Predicted substitution effects at the interface between a 74-residue minibinder and a Nudix hydrolase domain

The surface covered by the binder lies on a Nudix hydrolase domain-containing protein from the Patescibacteria group, a member of a family that cleaves nucleoside diphosphates linked to other groups. It is largely nonpolar, with positive charge at its edges. One loop offers a lysine followed by a run of aromatic residues, proline and leucine; a second loop offers acidic and aliphatic residues, and leads into a helix that presents leucine, arginine and tyrosine. All structures and all effects on binding described here are computed by a model, and none has been tested by experiment.

The target sequence is: MAQFFNDDGELVHESVGVIVQNPQREILLFKRVKYPFLWTIPAGHRDIGEDPRLAATRELGEETAIVAEDELQELFVGEIRGDSCVGGVDIHFWYAYLYHVKEDIVPVIEAEEGTQWGWFAPQDIPLVTLPVRYLLSQTSVRKLL

The starting binder sequence is: QEEKVAELKAKMKEYGLRLEKEGDKYKIYNEDNKLKPKLSKTNLLNEADTVEQAEDIFKQIVEMIKSGLGNLFQ

Predicted complex (target, then binder):
């Protein structure tokens, strides 16, 4: 996985994620079966040398079987701090993307990632992971949802 | 195990959260609406298969509150 030390000497892992939105402007969330046991978006770590948009497309396909037919829209790029990783890394540098599906779809959530999923209005979501909660708190993100 | 559940219930109550074992699940309720958004009309925030998972969820809620993310849309 891609990682680096920031200007303060802290280890940062690089993450990618996709907010998938349907025509009703609801977002796709699934409940994790591994720590943290919270709801999340399709997401994963970026591989070394991998383009972040391509990594996000790969993770979307692997976790949900959704094959993006259009380029993912950039939604957020930056550090997110919080206690979200068992590996002891509290800082992740995120590349988050937005993808609009043309109709309600039934995702095929990989069983090792989650067993519950749904479409949720952004103002009425379940308890999500700290990084996803941070993303949804950003005015710049909310303007695009 | 029983002592761990009782200790967790007490800690969670300090945050306005109620932990209940309902069937095979440990369910976490937001009694005072301190943490939003809600999962359901009954303020059910999450559920877990084990007390250890419930404790992990509680620690995440506490971290969200400490980080200023307790109310997403205030």
């Amino acid at each position: 996985m891609a990682q680096f030390f920031n200007d303060d000497g802290e280890l940062v892992h690089e993450s990618v994620g996709v907010i998938v939105q349907n025509p009703q402007r609801e977002i796709l969330l699934f409940k994790r079966v591994k720590y943290p046991f919270l709801w999340t978006i399709p997401a994963g770590h970026r591989d070394i040398g991998e383009d972040p948009r391509l990594a996000a497309t790969r993770e979307l396909g692997e976790e949900t079987a959704i094959v993006a037919e259009d380029e993912l829209q950039e939604l957020f790029v930056g550090e997110i701090r919080g206690d979200s990783c068992v590996g002891g890394v509290d800082i992740h540098f995120w590349y988050a993307y937005l993808y609009h599906v043309k109709e309600d779809i039934v995702p095929v959530i990989e069983a090792e990632e989650g067993t519950q999923w749904g479409w949720f209005a952004p103002q009425d979501i379940p308890l999500v992971t700290l990084p996803v909660r941070y993303l949804l708190s950003q005015t710049s993100v909310r303007k695009l949802l | 195990q029983e002592e761990k559940v009782a200790e967790l219930k007490a800690k969670m109550k300090e945050y306005g959260l109620r932990l209940e074992k309902e069937g095979d699940k440990y369910k976490i309720y937001n009694e005072d609406n301190k943490l939003k958004p809600k999962l359901s009309k009954t303020n059910l925030l999450n559920e877990a298969d084990t007390v250890e998972q419930a404790e992990d969820i509680f620690k995440q809620i506490v971290e969200m509150i400490k980080s200023g993310l307790g109310n997403l849309f205030q």

In the starting model, the binder's second helix covers the aromatic loop. Gln53, Asp56 and Ile57 lie against target Tyr35, Phe37 and Leu38, and Gln60 hydrogen-bonds to Tyr35. Further along this helix, Ile61, Glu63 and Met64 meet the second loop and the target helix around Leu127 and Leu130. On the strand before it, Asn46 hydrogen-bonds to Lys31 and to the backbone of Phe37, while the backbone of Glu47 also reaches Lys31. The C-terminal loop, from Leu69 to Phe73, lies along the target helix, where the backbones of Leu69 and Gly70 hydrogen-bond to Arg133. This starting design serves as the first template.

After the substitutions Lys36 to Phe, Ser40 to Asn, Asn46 to Asp and Glu63 to Ala, the binder is predicted to show a gain in affinity over the template. Asp46 exchanges the hydrogen bonds of Asn46 for a salt bridge with target Lys31 and also contacts Leu127. In the loop before it, Phe36 now lies against Leu127 and Arg133, where Lys36 makes no steady contact, and Asn40 touches Asp124 lightly. Ala63 retains only a slight contact with Leu130, and Met64 loses Leu127. The opposite charges of Asp46 and Lys31 plausibly help, but the four changes are not separated. This mutant becomes the template.

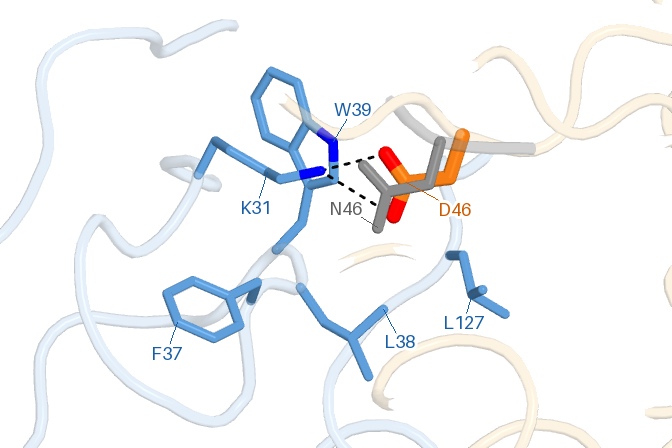
Close-up of Asn46 to Asp, with the old side chain in gray, the new one in orange and target residues Lys31, Phe37, Leu38, Trp39 and Leu127 in blue. Only one of the repeated predictions is pictured each time, with dashes for its possible hydrogen bonds; a bond that most other predictions lack is treated as absent in the text.

Binding is evaluated for Asp56 to Ala, on the second helix, and the substitution is predicted to help. Asp56 rests on target Tyr35; Ala56 rests on both Tyr35 and Phe37. A small nonpolar side chain probably suits this aromatic patch better than a charged one. As the only change, the substitution accounts for the predicted gain, and Ala56 is carried forward in the new template.

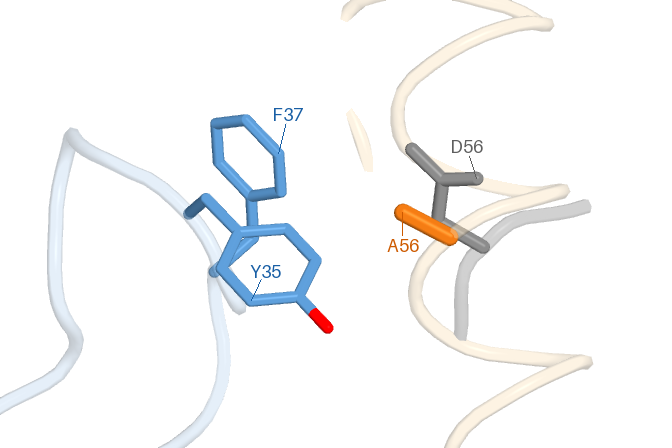
Close-up of Asp56 to Ala beside target residues Tyr35 and Phe37.

Relative to the template, the mutant combining Asp46 to Asn, Leu69 to Phe, Gly70 to Asp and Leu72 to Ala is predicted to bind far worse. In the template, Asp46 pairs with Lys31, Leu69 packs against Leu130, Arg133 and Tyr134, the backbone of Gly70 bonds to Arg133, and Leu72 covers Arg133, Leu136 and Ser137. The model does not place the mutant reliably, so its new contacts cannot be read. Asn46 gives up a charge and Ala72 gives up nonpolar bulk, but the share of each change in the loss is unknown. The template is unchanged.

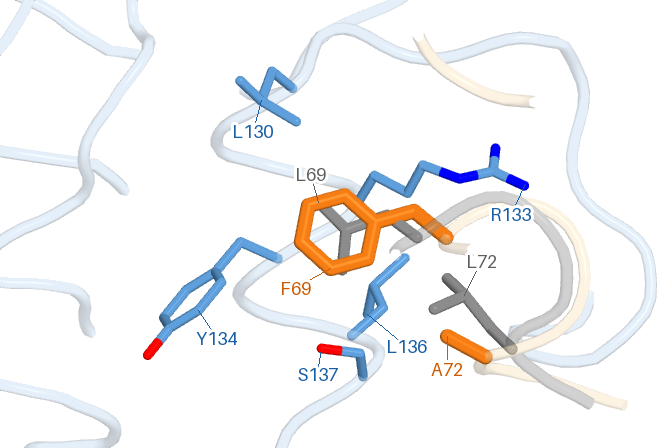
Close-up of Leu69 to Phe and Leu72 to Ala, with target residues Leu130, Arg133, Tyr134, Leu136 and Ser137.

For the mutant with Leu39 to Ile, Asp46 to Ser, Ala56 to Asp and Gln60 to Ala, set against the template, the predicted result is worse binding. Leu39 packs on target Gln123 and Asp124 and bonds to Asp124 through its backbone; Ile39 holds none of this. Ser46 loses the salt bridge to Lys31 and only grazes Leu38 and Leu127. Ala60 loses the hydrogen bond to Tyr35 and the packing on Pro36, whereas Asp56 still touches Tyr35 and Phe37. The loss of polar partners for Lys31 and Tyr35 may contribute, though the changes are not isolated. The template stands.

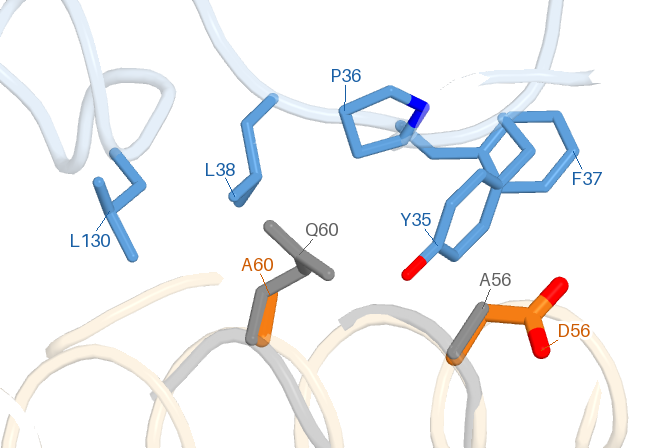
Close-up of Gln60 to Ala and Ala56 to Asp, with target residues Tyr35, Pro36, Phe37, Leu38 and Leu130.

After Leu39 to Arg, the binder is predicted to show near parity in affinity with the template. Arg39 keeps its packing on target Asp124 but gives up Gln123 and the backbone hydrogen bond to Asp124. Attraction between the arginine and the aspartate may offset what is lost. The template keeps Leu39.

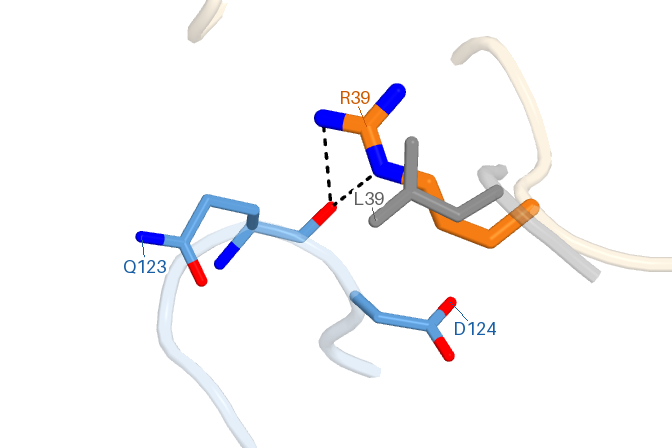
Close-up of Leu39 to Arg, with target residues Gln123 and Asp124.

Binding is evaluated for Leu45 to Phe, on the strand beside the second loop, and the substitution is predicted to hurt binding severely. Leu45 packs on target Leu127, which Phe45 only grazes. The disturbance extends to neighbors: Phe36 loses Leu127, and Leu39 loses its packing on Gln123 and Asp124. The larger ring is probably too bulky for this position. The template is retained.

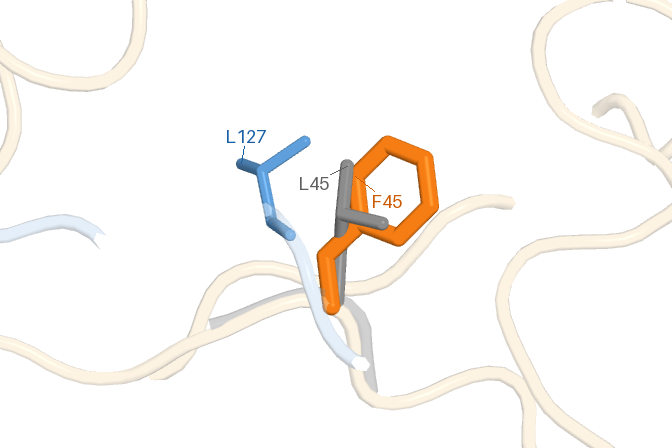
Close-up of Leu45 to Phe, with target residue Leu127.

Relative to the template, the mutant with Glu47 to Asn, Gln53 to Arg, Ala56 to Gly and Leu69 to Phe is expected to bind far worse. The template contacts at stake are the backbone bond from Glu47 to Lys31, the packing of Gln53 and Ala56 on the aromatic loop, and the hold of Leu69 on the target helix. No dependable placement is obtained for the mutant, so the contacts do not explain the predicted loss. Phe69 occurs here in a second unreliable model, but again in company. The template does not change.

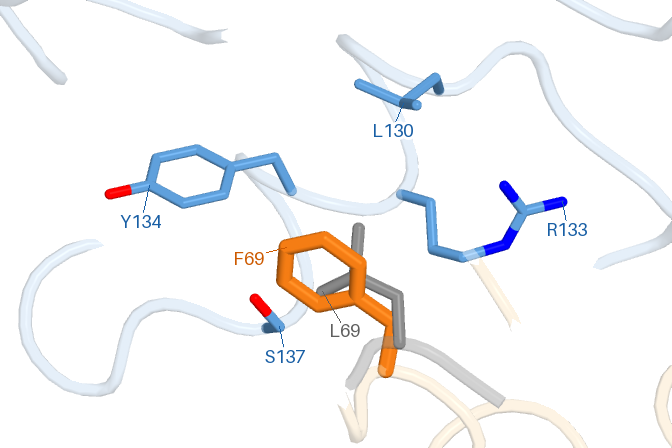
Close-up of Leu69 to Phe, with target residues Leu130, Arg133, Tyr134 and Ser137.

For the mutant with Phe36 to Leu and Met64 to Lys, set against the template, the prediction is much worse binding. Phe36 packs on target Leu127 and Arg133; Met64, on the second helix, packs on Leu127, Thr129, Leu130 and Arg133. The mutant's pose is too uncertain to show what replaces them. Lys64 would bring a positive charge into a largely nonpolar site beside Arg133, a likely though unproven source of the loss. The template remains in place.

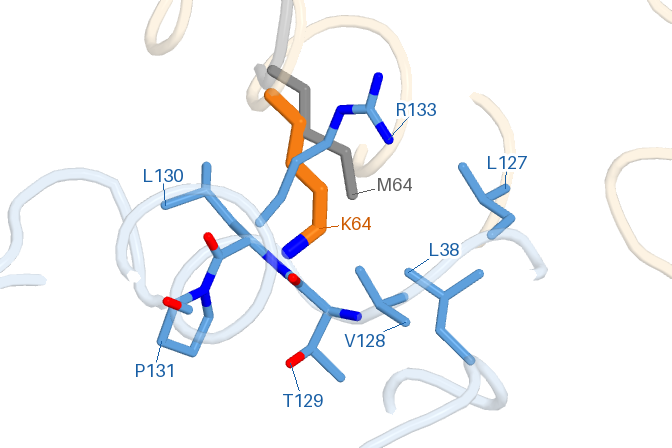
Close-up of Met64 to Lys, with the mutant laid onto the earlier design's pose and target residues Leu38, Leu127, Val128, Thr129, Leu130, Pro131 and Arg133.

After Met12 to Leu, Phe36 to Ala, Leu39 to Val and Ala63 to Asp, the binder is predicted to show a loss in affinity relative to the template. Ala36 no longer reaches target Leu127 or Arg133, probably because it is too small. Val39 exchanges Gln123 and Asp124 for Pro126. Residue 12 makes no steady contact in either form, and residue 63 touches Leu130 lightly in both. Gln60 gains a hydrogen bond to the backbone of Pro36, which does not rescue the combination. The template is kept.

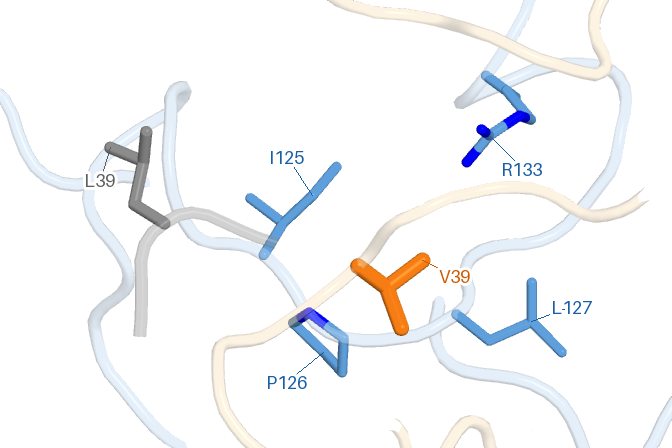
Close-up of Leu39 to Val, with the old binder laid onto the new pose and target residues Ile125, Pro126, Leu127 and Arg133.

Binding is evaluated for Asp46 to Thr alone, and the substitution is predicted to leave binding about the same. Thr46 replaces the salt bridge with a hydrogen bond to target Lys31 and still packs on Leu127. Gln60 gains a hydrogen bond to the backbone of Pro36, while Leu39 loses Gln123. A polar side chain that reaches Lys31 therefore seems to suffice here without a full charge. Asp46 stays in the template.

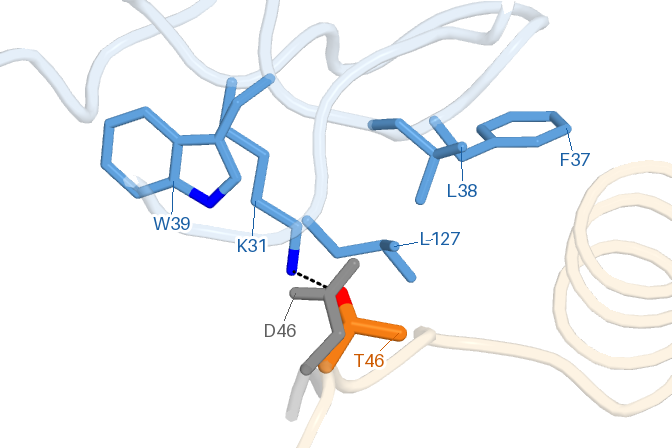
Close-up of Asp46 to Thr, with target residues Lys31, Phe37, Leu38, Trp39 and Leu127.

Relative to the template, the mutant with Phe36 to Glu, Leu45 to Met, Gln60 to His and Phe73 to Glu is predicted to bind far worse. Glu36 only brushes target Arg133 and loses Leu127, and Glu73 loses Pro122 and Arg142. Met45 still packs on Leu127. His60 gives up the bond to Tyr35 but gains Thr129, Leu130 and a hydrogen bond to the backbone of Leu130. Elsewhere, Leu39 loses its packing and Glu47 its backbone bond to Lys31. Replacing two aromatic side chains with charged ones may cost nonpolar packing, though no single change can be blamed. The template is unaltered.

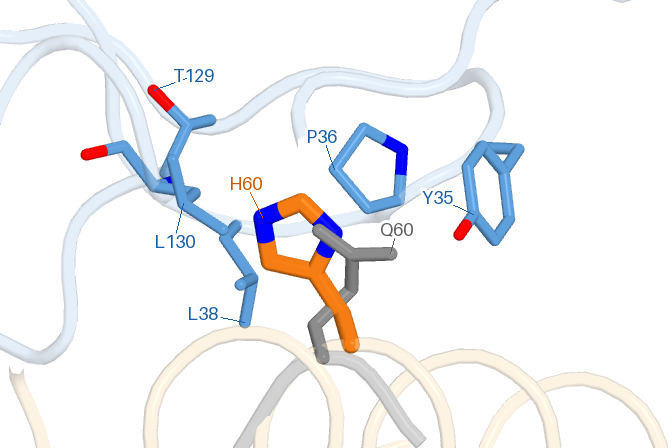
Close-up of Gln60 to His, with target residues Tyr35, Pro36, Leu38, Thr129 and Leu130.

For the mutant with Leu35 to Phe and Leu72 to Met, set against the template, the predicted binding is equivalent. Residue 35 makes no steady contact before or after. Met72 keeps target Arg133 and Ser137 but releases Leu136, which Phe73 picks up as it leaves Pro122. The backbone bond from Gly70 to Arg133 is also lost. Methionine, similar to leucine in size and polarity, probably fills much the same role. Neither change is carried forward.

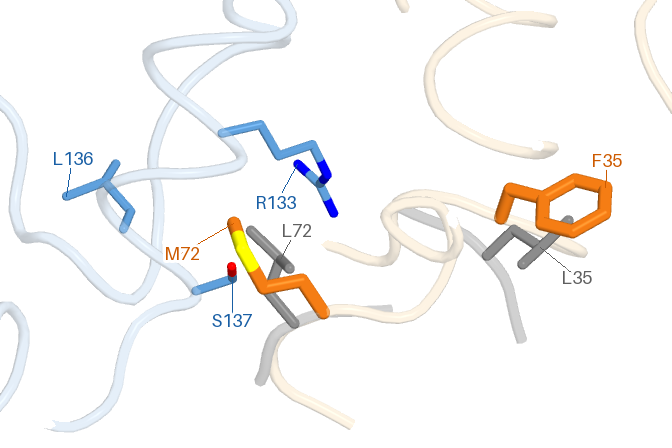
Close-up of Leu72 to Met and Leu35 to Phe, with target residues Arg133, Leu136 and Ser137.

After Gln60 to Leu, Met64 to Phe, Leu69 to Gly and Phe73 to Met, the binder is predicted to show a large loss in affinity relative to the template. The model is unsure where the mutant sits, so only the endangered contacts can be listed: Gln60 with Tyr35, Pro36 and Leu38; Met64 and Leu69 with the target helix; and Phe73 with Pro122 and Arg142. Gly69 has no side chain with which to cover Leu130, which may matter, but the four changes remain entangled. The template persists.

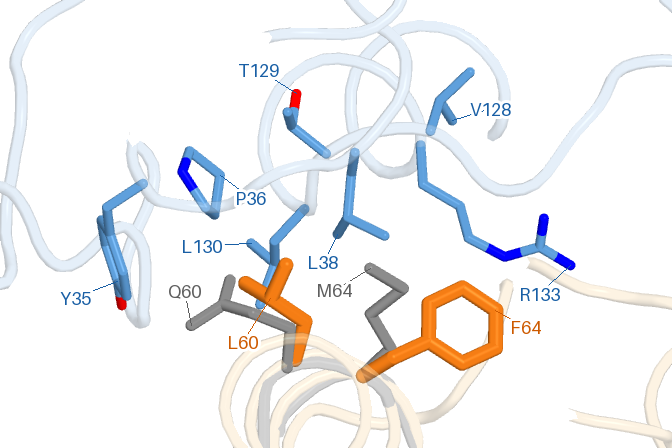
Close-up of Met64 to Phe and Gln60 to Leu, with the mutant laid onto the earlier design's pose and target residues Tyr35, Pro36, Leu38, Val128, Thr129, Leu130 and Arg133.

Binding is evaluated for Leu69 to Ile alone, and this substitution is predicted to hurt binding severely. Leu69 packs on target Leu130, Arg133 and Tyr134 and bonds to Arg133 through its backbone; Ile69 keeps no steady contact. Leu39 also loses Gln123 and Asp124, and Phe73 loses Arg142. Since the two side chains are similarly nonpolar, the difference probably lies in shape. Leu69 remains in the template.

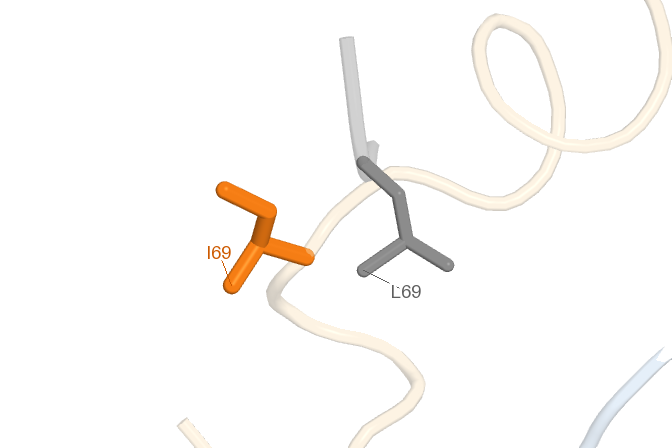
Close-up of Leu69 to Ile, with the old binder laid onto the new pose; no target residue is close enough to be drawn.

Relative to the template, the mutant with Leu69 to Arg is predicted to bind far worse. The new contacts cannot be trusted, because the model settles on no clear placement. The substitution sets a positive charge where leucine packs beside target Arg133, and repulsion between like charges is a reasonable inference. The template again keeps Leu69.

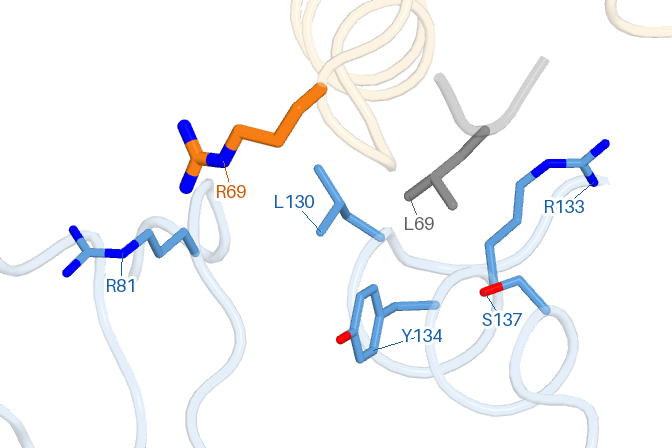
Close-up of Leu69 to Arg, with the mutant laid onto the earlier design's pose and target residues Arg81, Leu130, Arg133, Tyr134 and Ser137.

For the mutant with Gln53 to Met and Ile57 to Thr, set against the template, the prediction is worse binding. Met53 still packs on target Phe37, as Gln53 does. Thr57 keeps Leu38 but loses Phe37, and Leu39 loses Gln123 and Asp124. The smaller, more polar threonine probably covers the aromatic loop less well, although the pair is not separated. The template holds.

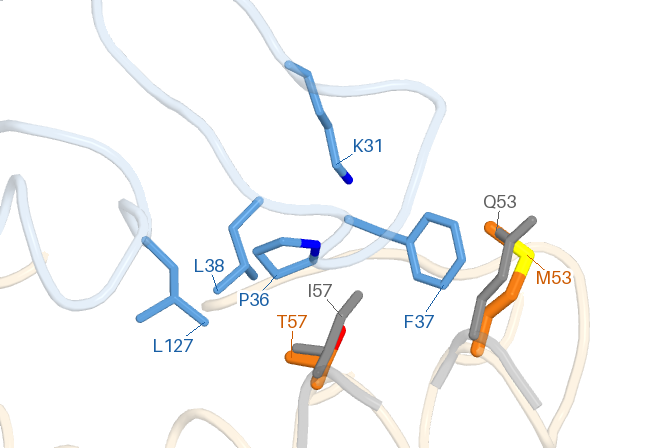
Close-up of Ile57 to Thr and Gln53 to Met, with target residues Lys31, Pro36, Phe37, Leu38 and Leu127.

After Lys38 to Trp, Gln53 to Glu, Met64 to Trp and Gly70 to Phe, the binder is predicted to show a large loss in affinity relative to the template. Lys38 makes only light contact with target Asp124, Ile125 and Pro126, whereas Gln53 packs on Phe37, Met64 on the second loop and target helix, and the backbone of Gly70 bonds to Arg133. The mutant has no trustworthy pose. Three bulky aromatic side chains may be hard to accommodate, but the contacts cannot confirm this. The template is preserved.

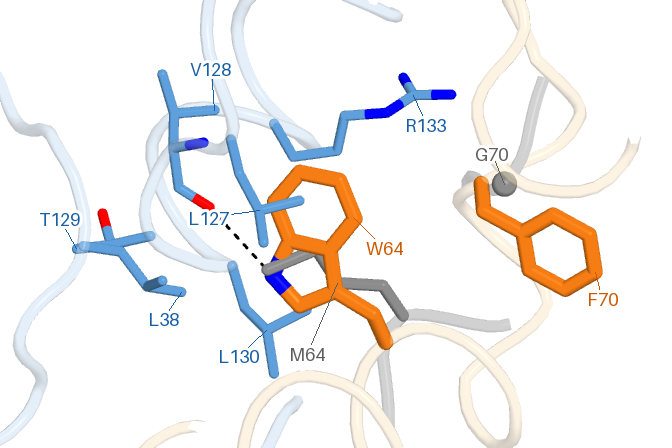
Close-up of Met64 to Trp and Gly70 to Phe, with target residues Leu38, Leu127, Val128, Thr129, Leu130 and Arg133.

Binding is evaluated for Pro37 to Thr together with Phe73 to Met, and the pair is predicted to help. Pro37 makes no steady contact, whereas Thr37 bonds to target Arg133 through its backbone. Leu39 and Asn40 each form a backbone-to-backbone hydrogen bond with Ile125, and Leu39 packs on Ile125 instead of Gln123 and Asp124. In exchange, Met73 loses Pro122 and Arg142, and Leu69 loses its packing on Arg133. Threonine restricts the backbone less than proline, which may allow the loop to settle differently, but the two changes are not isolated. This mutant becomes the template.

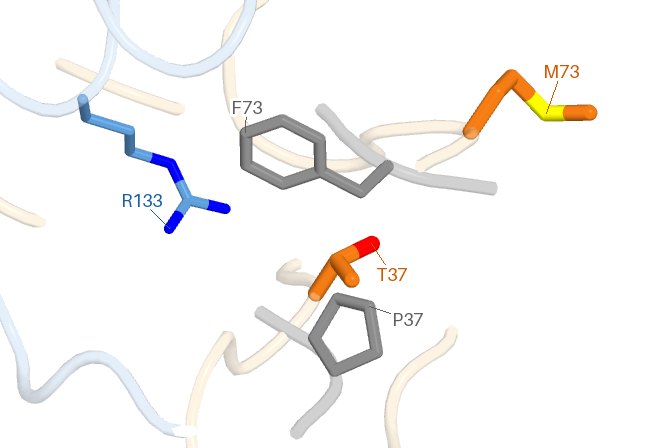
Close-up of Phe73 to Met and Pro37 to Thr, with the old binder laid onto the new pose and target residue Arg133.

Relative to the template, the mutant with Phe36 to Tyr and Asn40 to Pro is predicted to bind worse. Tyr36 keeps target Leu127 and Arg133 and adds a hydrogen bond to Arg133. Pro40, however, loses the backbone bond to Ile125; Leu39 loses its own bond and packing there, and Thr37 loses its bond to Arg133. Proline's limited capacity for backbone hydrogen bonding is a likely contributor, though Tyr36 is not tested alone. The template is not replaced.

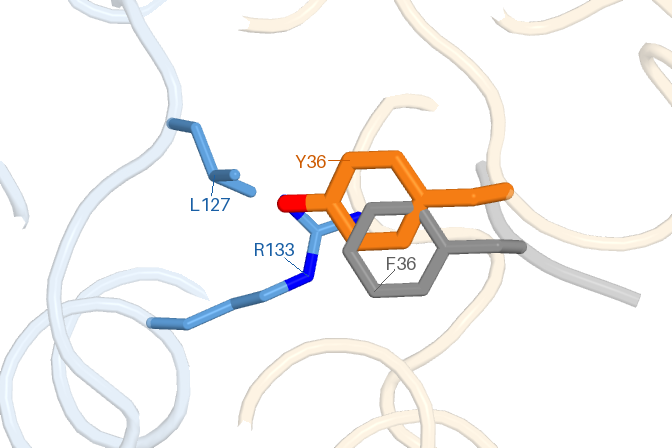
Close-up of Phe36 to Tyr, with target residues Leu127 and Arg133.

The best design overall is therefore the one carrying Phe36, Thr37, Asn40, Asp46, Ala56, Ala63 and Met73, and it is predicted to bind far better than the starting design. Its sequence is: QEEKVAELKAKMKEYGLRLEKEGDKYKIYNEDNKLFTKLNKTNLLDEADTVEQAEAIFKQIVAMIKSGLGNLMQ

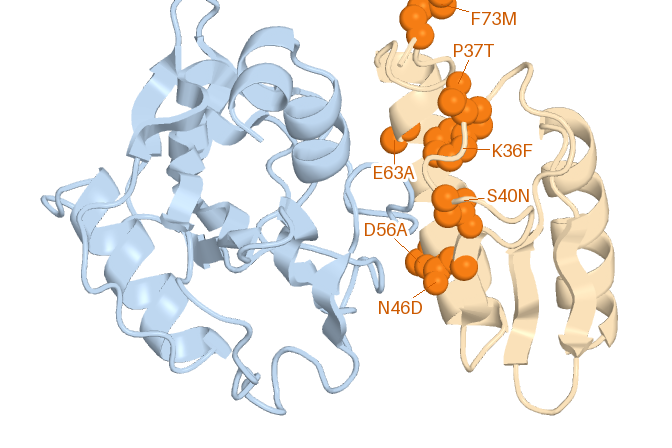
The whole final complex, with the target in pale blue, the binder in pale orange and the side chains that differ from the start as orange spheres.

Taken together, the predictions favor a binder that covers the target's nonpolar loops and helix closely and meets its charged edge with a few well-placed polar groups. The clearest requirement is leucine at position 69, against target Leu130 and Tyr134: isoleucine and arginine each cause a large predicted loss on their own, and phenylalanine and glycine appear only in failing combinations. Leucine is also favored at 45, where phenylalanine alone is predicted to be strongly unfavorable. At 56, facing Tyr35 and Phe37, small nonpolar alanine is favored over aspartate.

Position 46 wants a polar side chain that reaches Lys31, and aspartate and threonine are predicted to serve about equally well. Position 39 is more tolerant, since arginine is predicted to match leucine there. Other preferences are less certain because the evidence comes from combined changes. These favor an aromatic residue at 36, near Leu127 and Arg133; isoleucine at 57, glutamine at 60 and methionine at 64 along the second helix; and glycine at 70. Methionine appears acceptable at 72, and the contacts of Phe73 appear dispensable. In the loop from 37 to 40, the predictions favor a backbone free to bond with Arg133 and Ile125, which argues for caution with proline. What they most clearly advise against is a change of shape or added positive charge at 69, and extra bulk at 45.